User: The target is the delta subunit of methyl-viologen-reducing hydrogenase from Thermosulfurimonas: MADIKIGILCCHYTNTSDEEDFKGLPADVIMKRFPCSGHIEVADILKTFEEGAEAVLVAGCEKDSCHNISGSVRAEKRVLGARKILEEIGLSGERVRMAFVPRLDSGTFMTEVKSLFEIALNLKSKSKGDGQK

The starting antibody Fv is: VH: QVQLQQSGTELVMPGASVKMSCKASGYDFTIHYMHWVKQRPGQGLEWIGSIIPLLDYASHNEKFKGKATLTVDESSSTAYMQLSSLTSEDSAVYFCSRLATRSYSLDYWGQGTSVTVSS VL: DIVLTQSPAILSVSPGERVSFSCRASQNIYNELHWYQQRTNESPRLIIKYASTLESGIPSRFSGSGSGTDFTLSINSVESEDIADYYCQQSFKFLVTFGGGTKLELK

The two are predicted to dock like this:
Amino acid sequence: MADIKIGILCCHYTNTSDEEDFKGLPADVIMKRFPCSGHIEVADILKTFEEGAEAVLVAGCEKDSCHNISGSVRAEKRVLGARKILEEIGLSGERVRMAFVPRLDSGTFMTEVKSLFEIALNLKSKSKGDGQK
Amino acid sequence: QVQLQQSGTELVMPGASVKMSCKASGYDFTIHYMHWVKQRPGQGLEWIGSIIPLLDYASHNEKFKGKATLTVDESSSTAYMQLSSLTSEDSAVYFCSRLATRSYSLDYWGQGTSVTVSS
Amino acid sequence: DIVLTQSPAILSVSPGERVSFSCRASQNIYNELHWYQQRTNESPRLIIKYASTLESGIPSRFSGSGSGTDFTLSINSVESEDIADYYCQQSFKFLVTFGGGTKLELK
Repeated sequence: MADIKIGILCCHYTNTSDEEDFKGLPADVIMKRFPCSGHIEVADILKTFEEGAEAVLVAGCEKDSCHNISGSVRAEKRVLGARKILEEIGLSGERVRMAFVPRLDSGTFMTEVKSLFEIALNLKSKSKGDGQK
Repeated sequence: QVQLQQSGTELVMPGASVKMSCKASGYDFTIHYMHWVKQRPGQGLEWIGSIIPLLDYASHNEKFKGKATLTVDESSSTAYMQLSSLTSEDSAVYFCSRLATRSYSLDYWGQGTSVTVSS
Repeated sequence: DIVLTQSPAILSVSPGERVSFSCRASQNIYNELHWYQQRTNESPRLIIKYASTLESGIPSRFSGSGSGTDFTLSINSVESEDIADYYCQQSFKFLVTFGGGTKLELK
């Protein structure tokens, strides 16, 4: 059975989850950490899809608690840009999501990861019905 | 209307194997985890494992690795659990339960399959 | 593994009394805690999800509270149909665990 891959691009300060928190998840997690979510470019998102991710989460700080005040706002704009590019090539924009995760809040982070996995699972179900993707 | 219909009572000999079923209806079987739970008489609930049908991927409580085998048949929307090398400790009611995708709670349960291992 | 400790093991009450069930987690599980009711010879039934959200069809006398490691299920006026075993379950980790249960019985 083919595994699902999901990508997570996150600010180093927002992600406190370790690999034990993903144990039992039937997905390969491509984790990429950045000094600030504002360093995450559209190209980083698209490359993660090229590496086989079914869906990608961009996780940045909450707007009011960001170490870099505008970093997560910039990341959100890049997510919207990536969505447009995906849609132009016939892929669902729901494949890339933005989350604002309070610093050191592993609960919110894990909630967003679970939600991303559900999206990836649903997308895989649709393409299995089409016989390929 | 979500329903989980489990197979009937099993009376089995020690050392044998038993395979029970959980037939799902009323929802998309392929994208919901199916969980299996053990309950000995007068005891609490003990998680055995889960399987996600689309991926044919099972996870187990470490205690049940080698004891329980989880499988699915997507075409019939049916999940199966096989218990091997049965002992009196395996005499219990076994439930299947669906994991809700958004709430991550076990929102629908089968009626249970009673297994009695003769001593 | 996340251990859920339920206390007390048995609650004996008279009809109309308020009762509370405790579930303590061995680590922070945020609000990822769910409550189940199981009457004798029945399957478990989900009653509270995410610590405090009442499942559809469950009477409003049931409520849940808590976050982090300490969680409480409450029935504000016990009825005879509430006589059951009650279990907590965590979903923070993909590897599921249940509490040991609390039996509610009538005096």

How does it sit?

Advisor: All structures and outcomes here are computed, not measured. Numbering runs sequentially along each chain. Heavy CDR-H1 and CDR-H2 cover a nonpolar target patch around Pro26 and Leu121, while CDR-H3 meets target Lys114 and Glu118. Light CDR-L3 lies between that lysine and the target's Lys23–Leu25 loop, and CDR-L1 touches target Ser106 and Gly107. Each variant is compared with the template, the best design so far.

User: Does heavy Tyr33Arg/Ile52Asn improve binding?

Advisor: No, it is a predicted regression. Tyr33 in CDR-H1 and Ile52 in CDR-H2 both touch target Pro26, and Ile52 also reaches Leu121. The variant has no reliable placement, perhaps because charged and polar groups cover that nonpolar patch poorly.

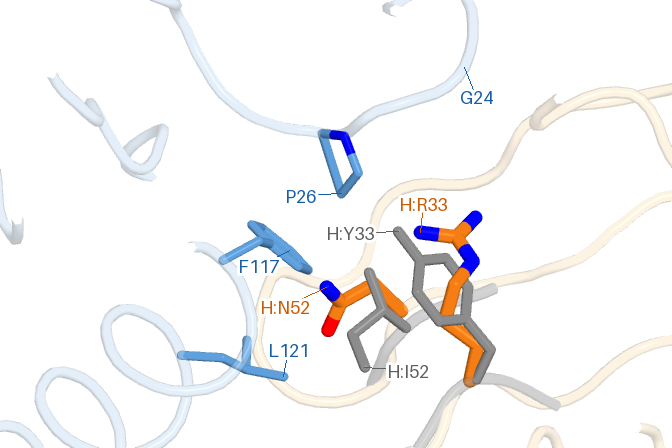
Heavy Tyr33Arg/Ile52Asn overlaid on the template's pose near target Pro26 and Leu121, with old side chains gray, new ones orange and target residues blue. Dashes in these pictures mark polar contacts in a single prediction; the description keeps to bonds found in a majority of the models.

User: Is heavy Pro53Trp/Tyr57Ser a help, a hindrance or neither?

Advisor: A predicted hindrance. In CDR-H2, Tyr57 rests against target Pro26, while Pro53 has no consistent contact. The new pose is uncertain, but serine offers little surface, and replacing proline with bulky tryptophan may reshape the loop.

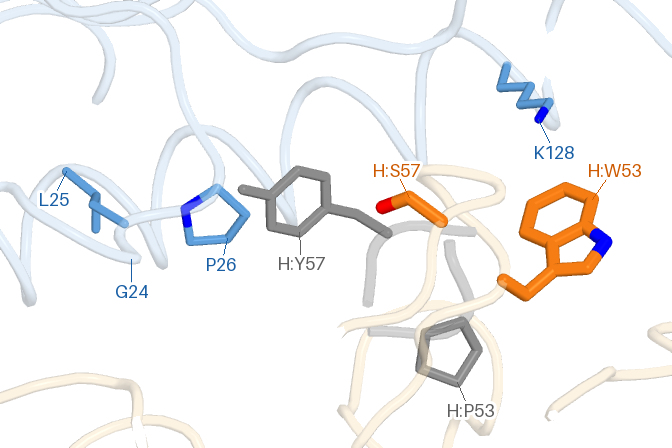
Heavy Pro53Trp/Tyr57Ser with target Gly24, Leu25, Pro26 and Lys128.

User: How would heavy Ser105Asp with light Lys93Gly change the interaction?

Advisor: It is predicted to strengthen it, so this becomes the template. Light position 93, in CDR-L3, trades a salt bridge with target Asp21 for a backbone hydrogen bond to Lys114. Heavy position 105, in CDR-H3, makes no lasting contact either way, but its neighbors Thr101 and Arg102 take over target Glu118 from heavy Tyr104. Glycine may let the backbone adjust, though neither swap can be credited alone.

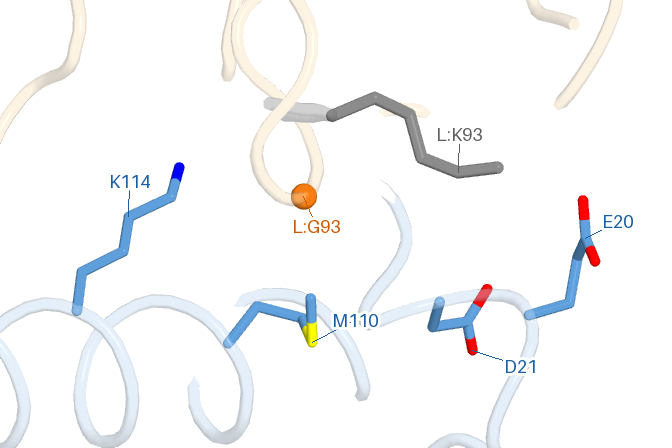
Light Lys93Gly with target Asp21, Met110 and Lys114.

User: Is light Tyr30His/Leu95Gln likely to be harmful?

Advisor: Yes, severely so in the prediction. Tyr30 in CDR-L1 lies along target Asp105–Gly107 and hydrogen-bonds to the backbone of Leu104 and Ser106. Leu95 in CDR-L3 touches target Lys23 and Gly24. No clear pose emerges; histidine may lack the reach, and glutamine the nonpolar surface.

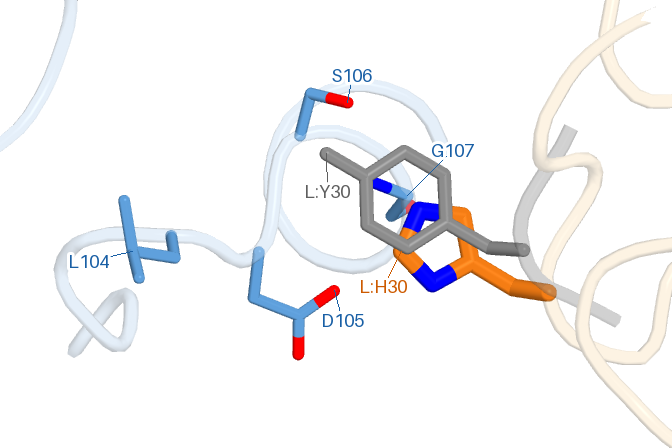
Light Tyr30His beside target Leu104, Asp105, Ser106 and Gly107.

User: What does light Tyr30Thr/Phe92Ile do to the strength of the complex?

Advisor: It weakens it in the model. Tyr30's hydrogen bonds disappear, and position 92 in CDR-L3 loses target Ser106 and Met110. Both smaller replacements touch only Gly107, suggesting the rings supply useful reach. Heavy Glu74 regains a salt bridge with target Lys128, and Glu118 passes back to heavy Tyr104, without making up the loss.

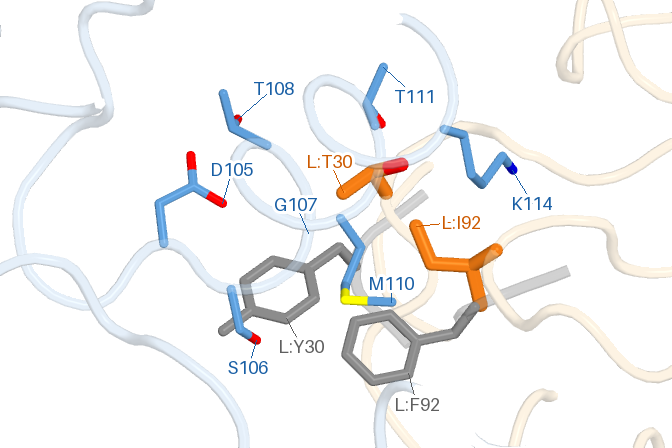
Light Tyr30Thr/Phe92Ile near target Ser106, Gly107 and Met110.

User: Is heavy Tyr33Gln/Leu55Gly an improvement?

Advisor: No, a large predicted regression. In this template, Tyr33 touches target Pro26 and hydrogen-bonds to Gly24's backbone. Leu55 in CDR-H2 nestles among target Ile4, Pro26, Leu121 and Lys124. The variant's position is unresolved, but losing both a ring and leucine's whole side chain plausibly leaves the patch uncovered.

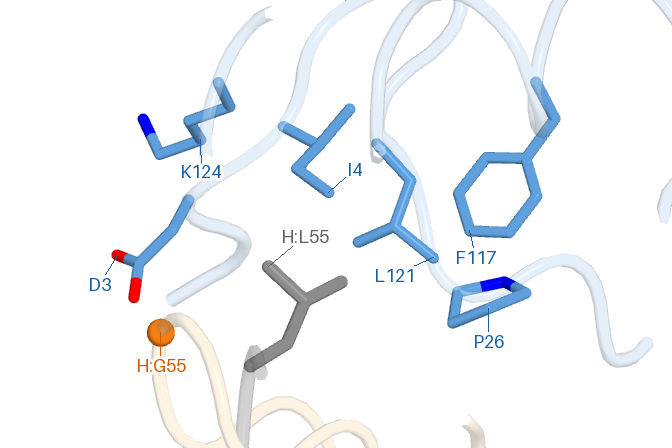
Heavy Leu55Gly with target Ile4, Pro26, Leu121 and Lys124.

User: What is your verdict on heavy Leu55Trp/Tyr57His?

Advisor: A major hindrance, as modelled. Both original residues meet target Pro26, and the variant has no dependable pose. Tryptophan may crowd leucine's niche, while histidine offers the proline a smaller, more polar ring.

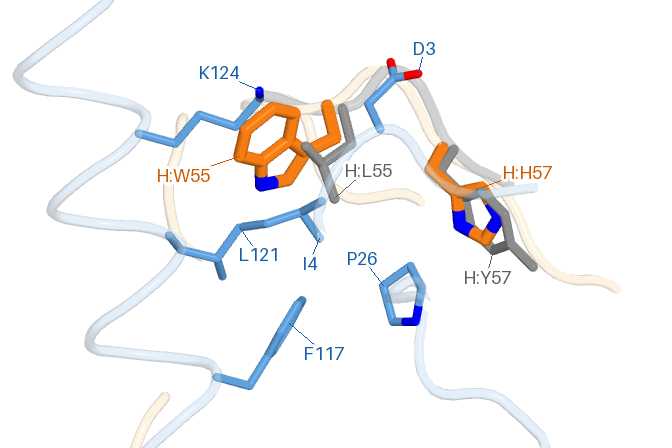
Heavy Leu55Trp/Tyr57His overlaid on the template's pose near target Ile4, Pro26 and Leu121.

User: How would heavy Leu54Arg/Tyr104Arg affect the interaction?

Advisor: It is expected to weaken it greatly. Leu54 in CDR-H2 lies against target Leu121, Lys124, Ser125 and Lys128, while Tyr104 in CDR-H3 leans on Lys114. The new arrangement is unclear, but both arginines would bring positive charge toward lysines, where repulsion is plausible.

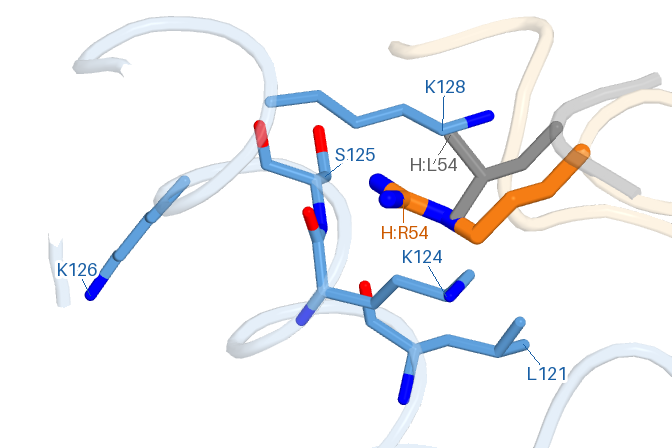
Heavy Leu54Arg overlaid on the template's pose beside target Leu121, Lys124 and Lys128.

User: Would heavy Leu55Trp/Tyr104Lys do harm?

Advisor: Yes, a great deal is predicted, and no trustworthy pose results. Tryptophan again may be too bulky beside target Ile4 and Pro26, and lysine replaces a ring against target Lys114 with a like charge. Their separate costs are unknown.

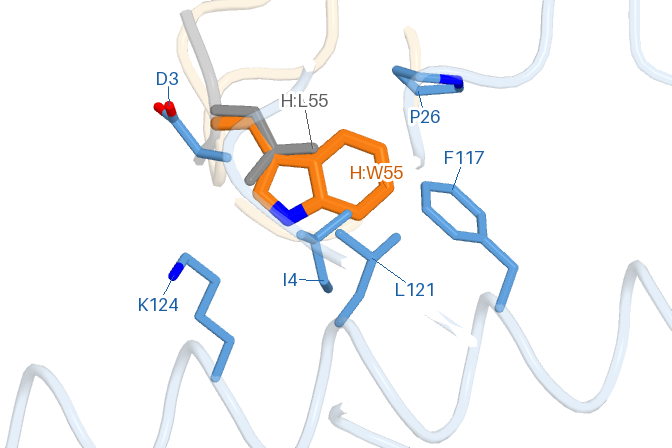
Heavy Leu55Trp overlaid on the template's pose near target Ile4, Pro26 and Leu121.

User: What does light Phe94Lys/Leu95Trp do to the complex?

Advisor: It sharply weakens the modelled binding. Phe94 in CDR-L3 sits among target Phe22, Gly24, Leu25, Met110, Val113 and Lys114. The variant cannot be placed reliably. Lysine probably suits that largely nonpolar hollow poorly, and tryptophan may crowd Leu95's spot beside target Lys23.

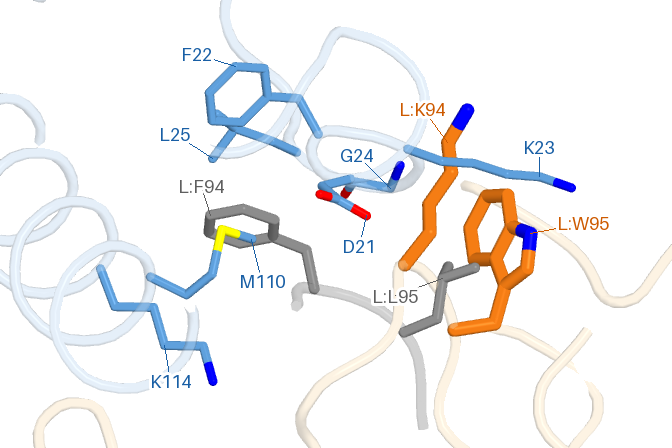
Light Phe94Lys/Leu95Trp overlaid on the template's pose near target Phe22, Lys23, Leu25 and Met110.

User: Does heavy Leu55Ile with light Tyr30Val represent an improvement?

Advisor: No, the prediction is much worse, with no settled pose. Valine cannot supply Tyr30's hydroxyl to the target backbone around Ser106. Isoleucine keeps leucine's size but branches earlier, which might alter the fit against target Ile4 and Pro26.

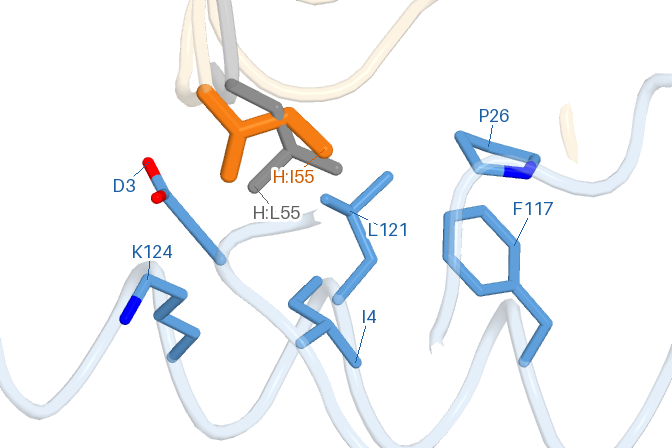
Heavy Leu55Ile with target Ile4, Pro26, Leu121 and Lys124.

User: Does heavy Ile31Thr/Leu54Ile help or hinder?

Advisor: It is predicted to hinder badly. Ile31 in CDR-H1 and Leu54 both touch target Leu121, and Leu54's backbone hydrogen-bonds to Lys128. The variant's pose is doubtful. Threonine offers less nonpolar surface, and isoleucine's branching may sit awkwardly against the target helix.

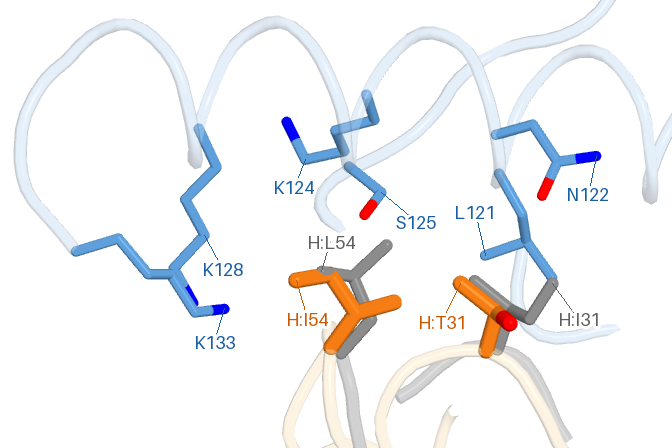
Heavy Ile31Thr/Leu54Ile near target Leu121, Lys124, Ser125 and Lys128.

User: How would heavy Ile31Thr/Asp105Glu change things?

Advisor: It would weaken predicted binding substantially, leaving no clear placement. Ile31's contact with target Leu121 is again at stake. Heavy Asp105 has no regular target partner, so contacts cannot explain any effect of lengthening it.

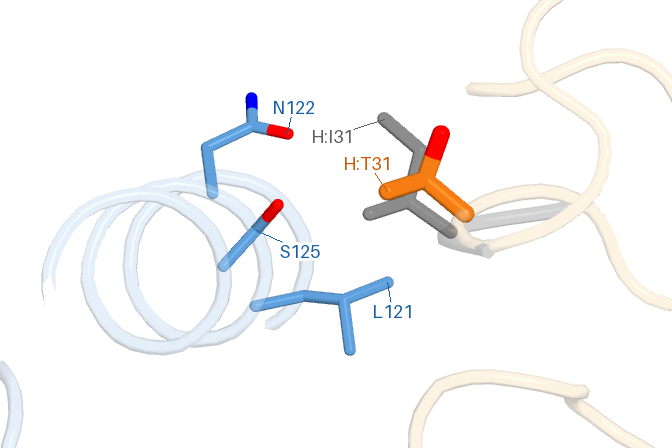
Heavy Ile31Thr beside target Leu121, Asn122 and Ser125.

User: Is heavy Tyr33Lys/Leu55Asn likely to hurt?

Advisor: Yes, the computed loss is large. Both template residues cover target Pro26, and the variant finds no convincing pose. As with the earlier swaps at position 33, losing the ring may be costly, and asparagine is a polar substitute in Leu55's oily niche.

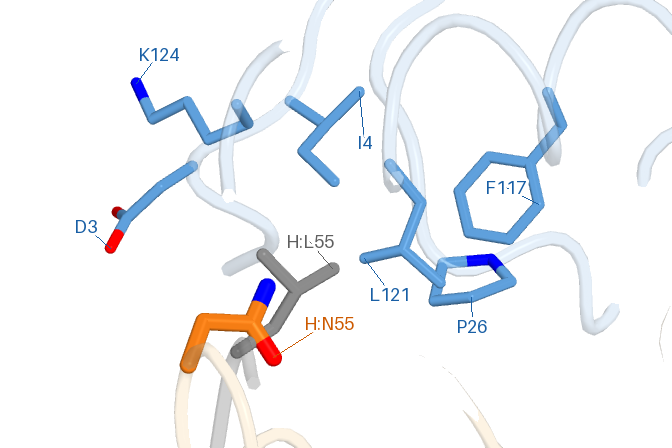
Heavy Leu55Asn with target Ile4, Pro26, Leu121 and Lys124.

User: What does heavy Tyr57Ile with light Glu32Phe do to binding strength?

Advisor: It strengthens it greatly in the prediction, and becomes the template. Heavy Ile57 keeps the contact with target Pro26, so a ring seems unnecessary there. Light position 32, in CDR-L1, exchanges a hydrogen bond to target Thr111 for contact with Gly107, whose lack of a side chain may leave room for a flat ring. Light Phe92 gains target Asp21, while heavy Leu54 and Leu55 and light Tyr30 each give up some contact. These shifts do not fully explain the gain, and neither swap is isolated.

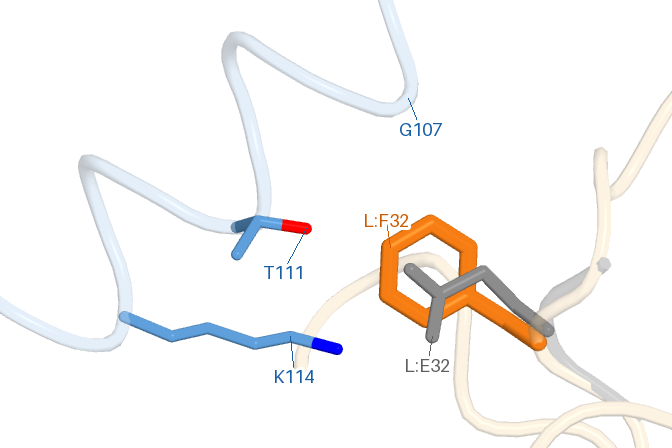
Light Glu32Phe near target Gly107, Thr111 and Lys114.

User: Is heavy Leu54Phe with light Phe94Met an improvement?

Advisor: No, a steep predicted regression, without a reliable pose. Phenylalanine may be too bulky in Leu54's place along target Leu121 and Ser125. Flexible methionine may fill the hollow by target Phe22 and Met110 less well than Phe94's ring.

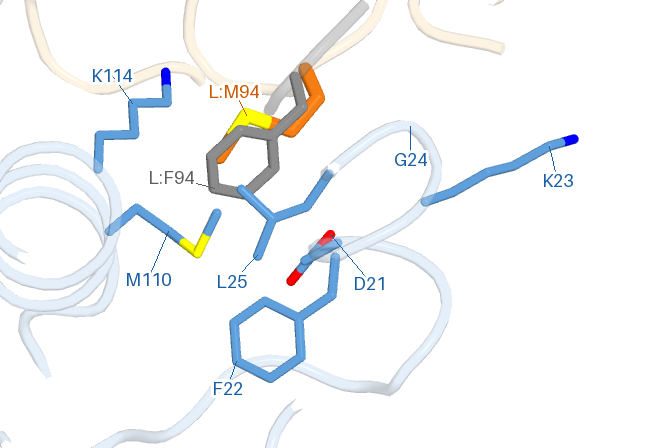
Light Phe94Met among target Phe22, Gly24, Leu25, Met110 and Lys114.

User: Which design is best overall?

Advisor: The one carrying heavy Tyr57Ile/Ser105Asp and light Glu32Phe/Lys93Gly. Its predicted binding is far better than the start's, though confidence in the modelled interface is moderate.

Its sequence is: VH: QVQLQQSGTELVMPGASVKMSCKASGYDFTIHYMHWVKQRPGQGLEWIGSIIPLLDIASHNEKFKGKATLTVDESSSTAYMQLSSLTSEDSAVYFCSRLATRSYDLDYWGQGTSVTVSS VL: DIVLTQSPAILSVSPGERVSFSCRASQNIYNFLHWYQQRTNESPRLIIKYASTLESGIPSRFSGSGSGTDFTLSINSVESEDIADYYCQQSFGFLVTFGGGTKLELK

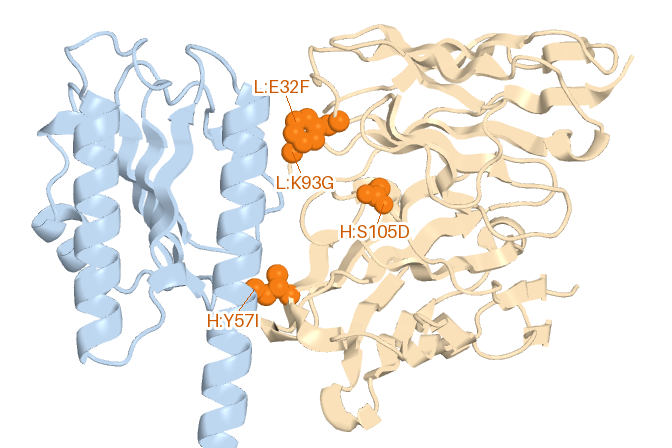
The whole final complex, with the target pale blue, the binder pale orange and side chains that differ from the start as orange spheres.

User: What does this target want from a binder?

Advisor: The predictions favor closely fitted nonpolar cover around target Pro26 and Leu121, from heavy Ile31, Tyr33, Ile52, Leu54, Leu55 and Ile57. They favor light-chain aromatics too: Tyr30, Phe32 and Phe92 around target Ser106 and Gly107, and Phe94 in the hollow by Phe22 and Met110, with Leu95 alongside. Target Lys114 takes backbone hydrogen bonds from light Ser91 and Gly93 and the ring of heavy Tyr104, while target Glu118 pairs with heavy Thr101 and Arg102.

Since all swaps come in pairs, individual preferences remain inferences. Still, the predictions argue against polar groups on the nonpolar patch, positive charges facing the target's lysines, resizing or rebranching heavy Leu54 and Leu55, and giving up the rings at light positions 30, 92 and 94.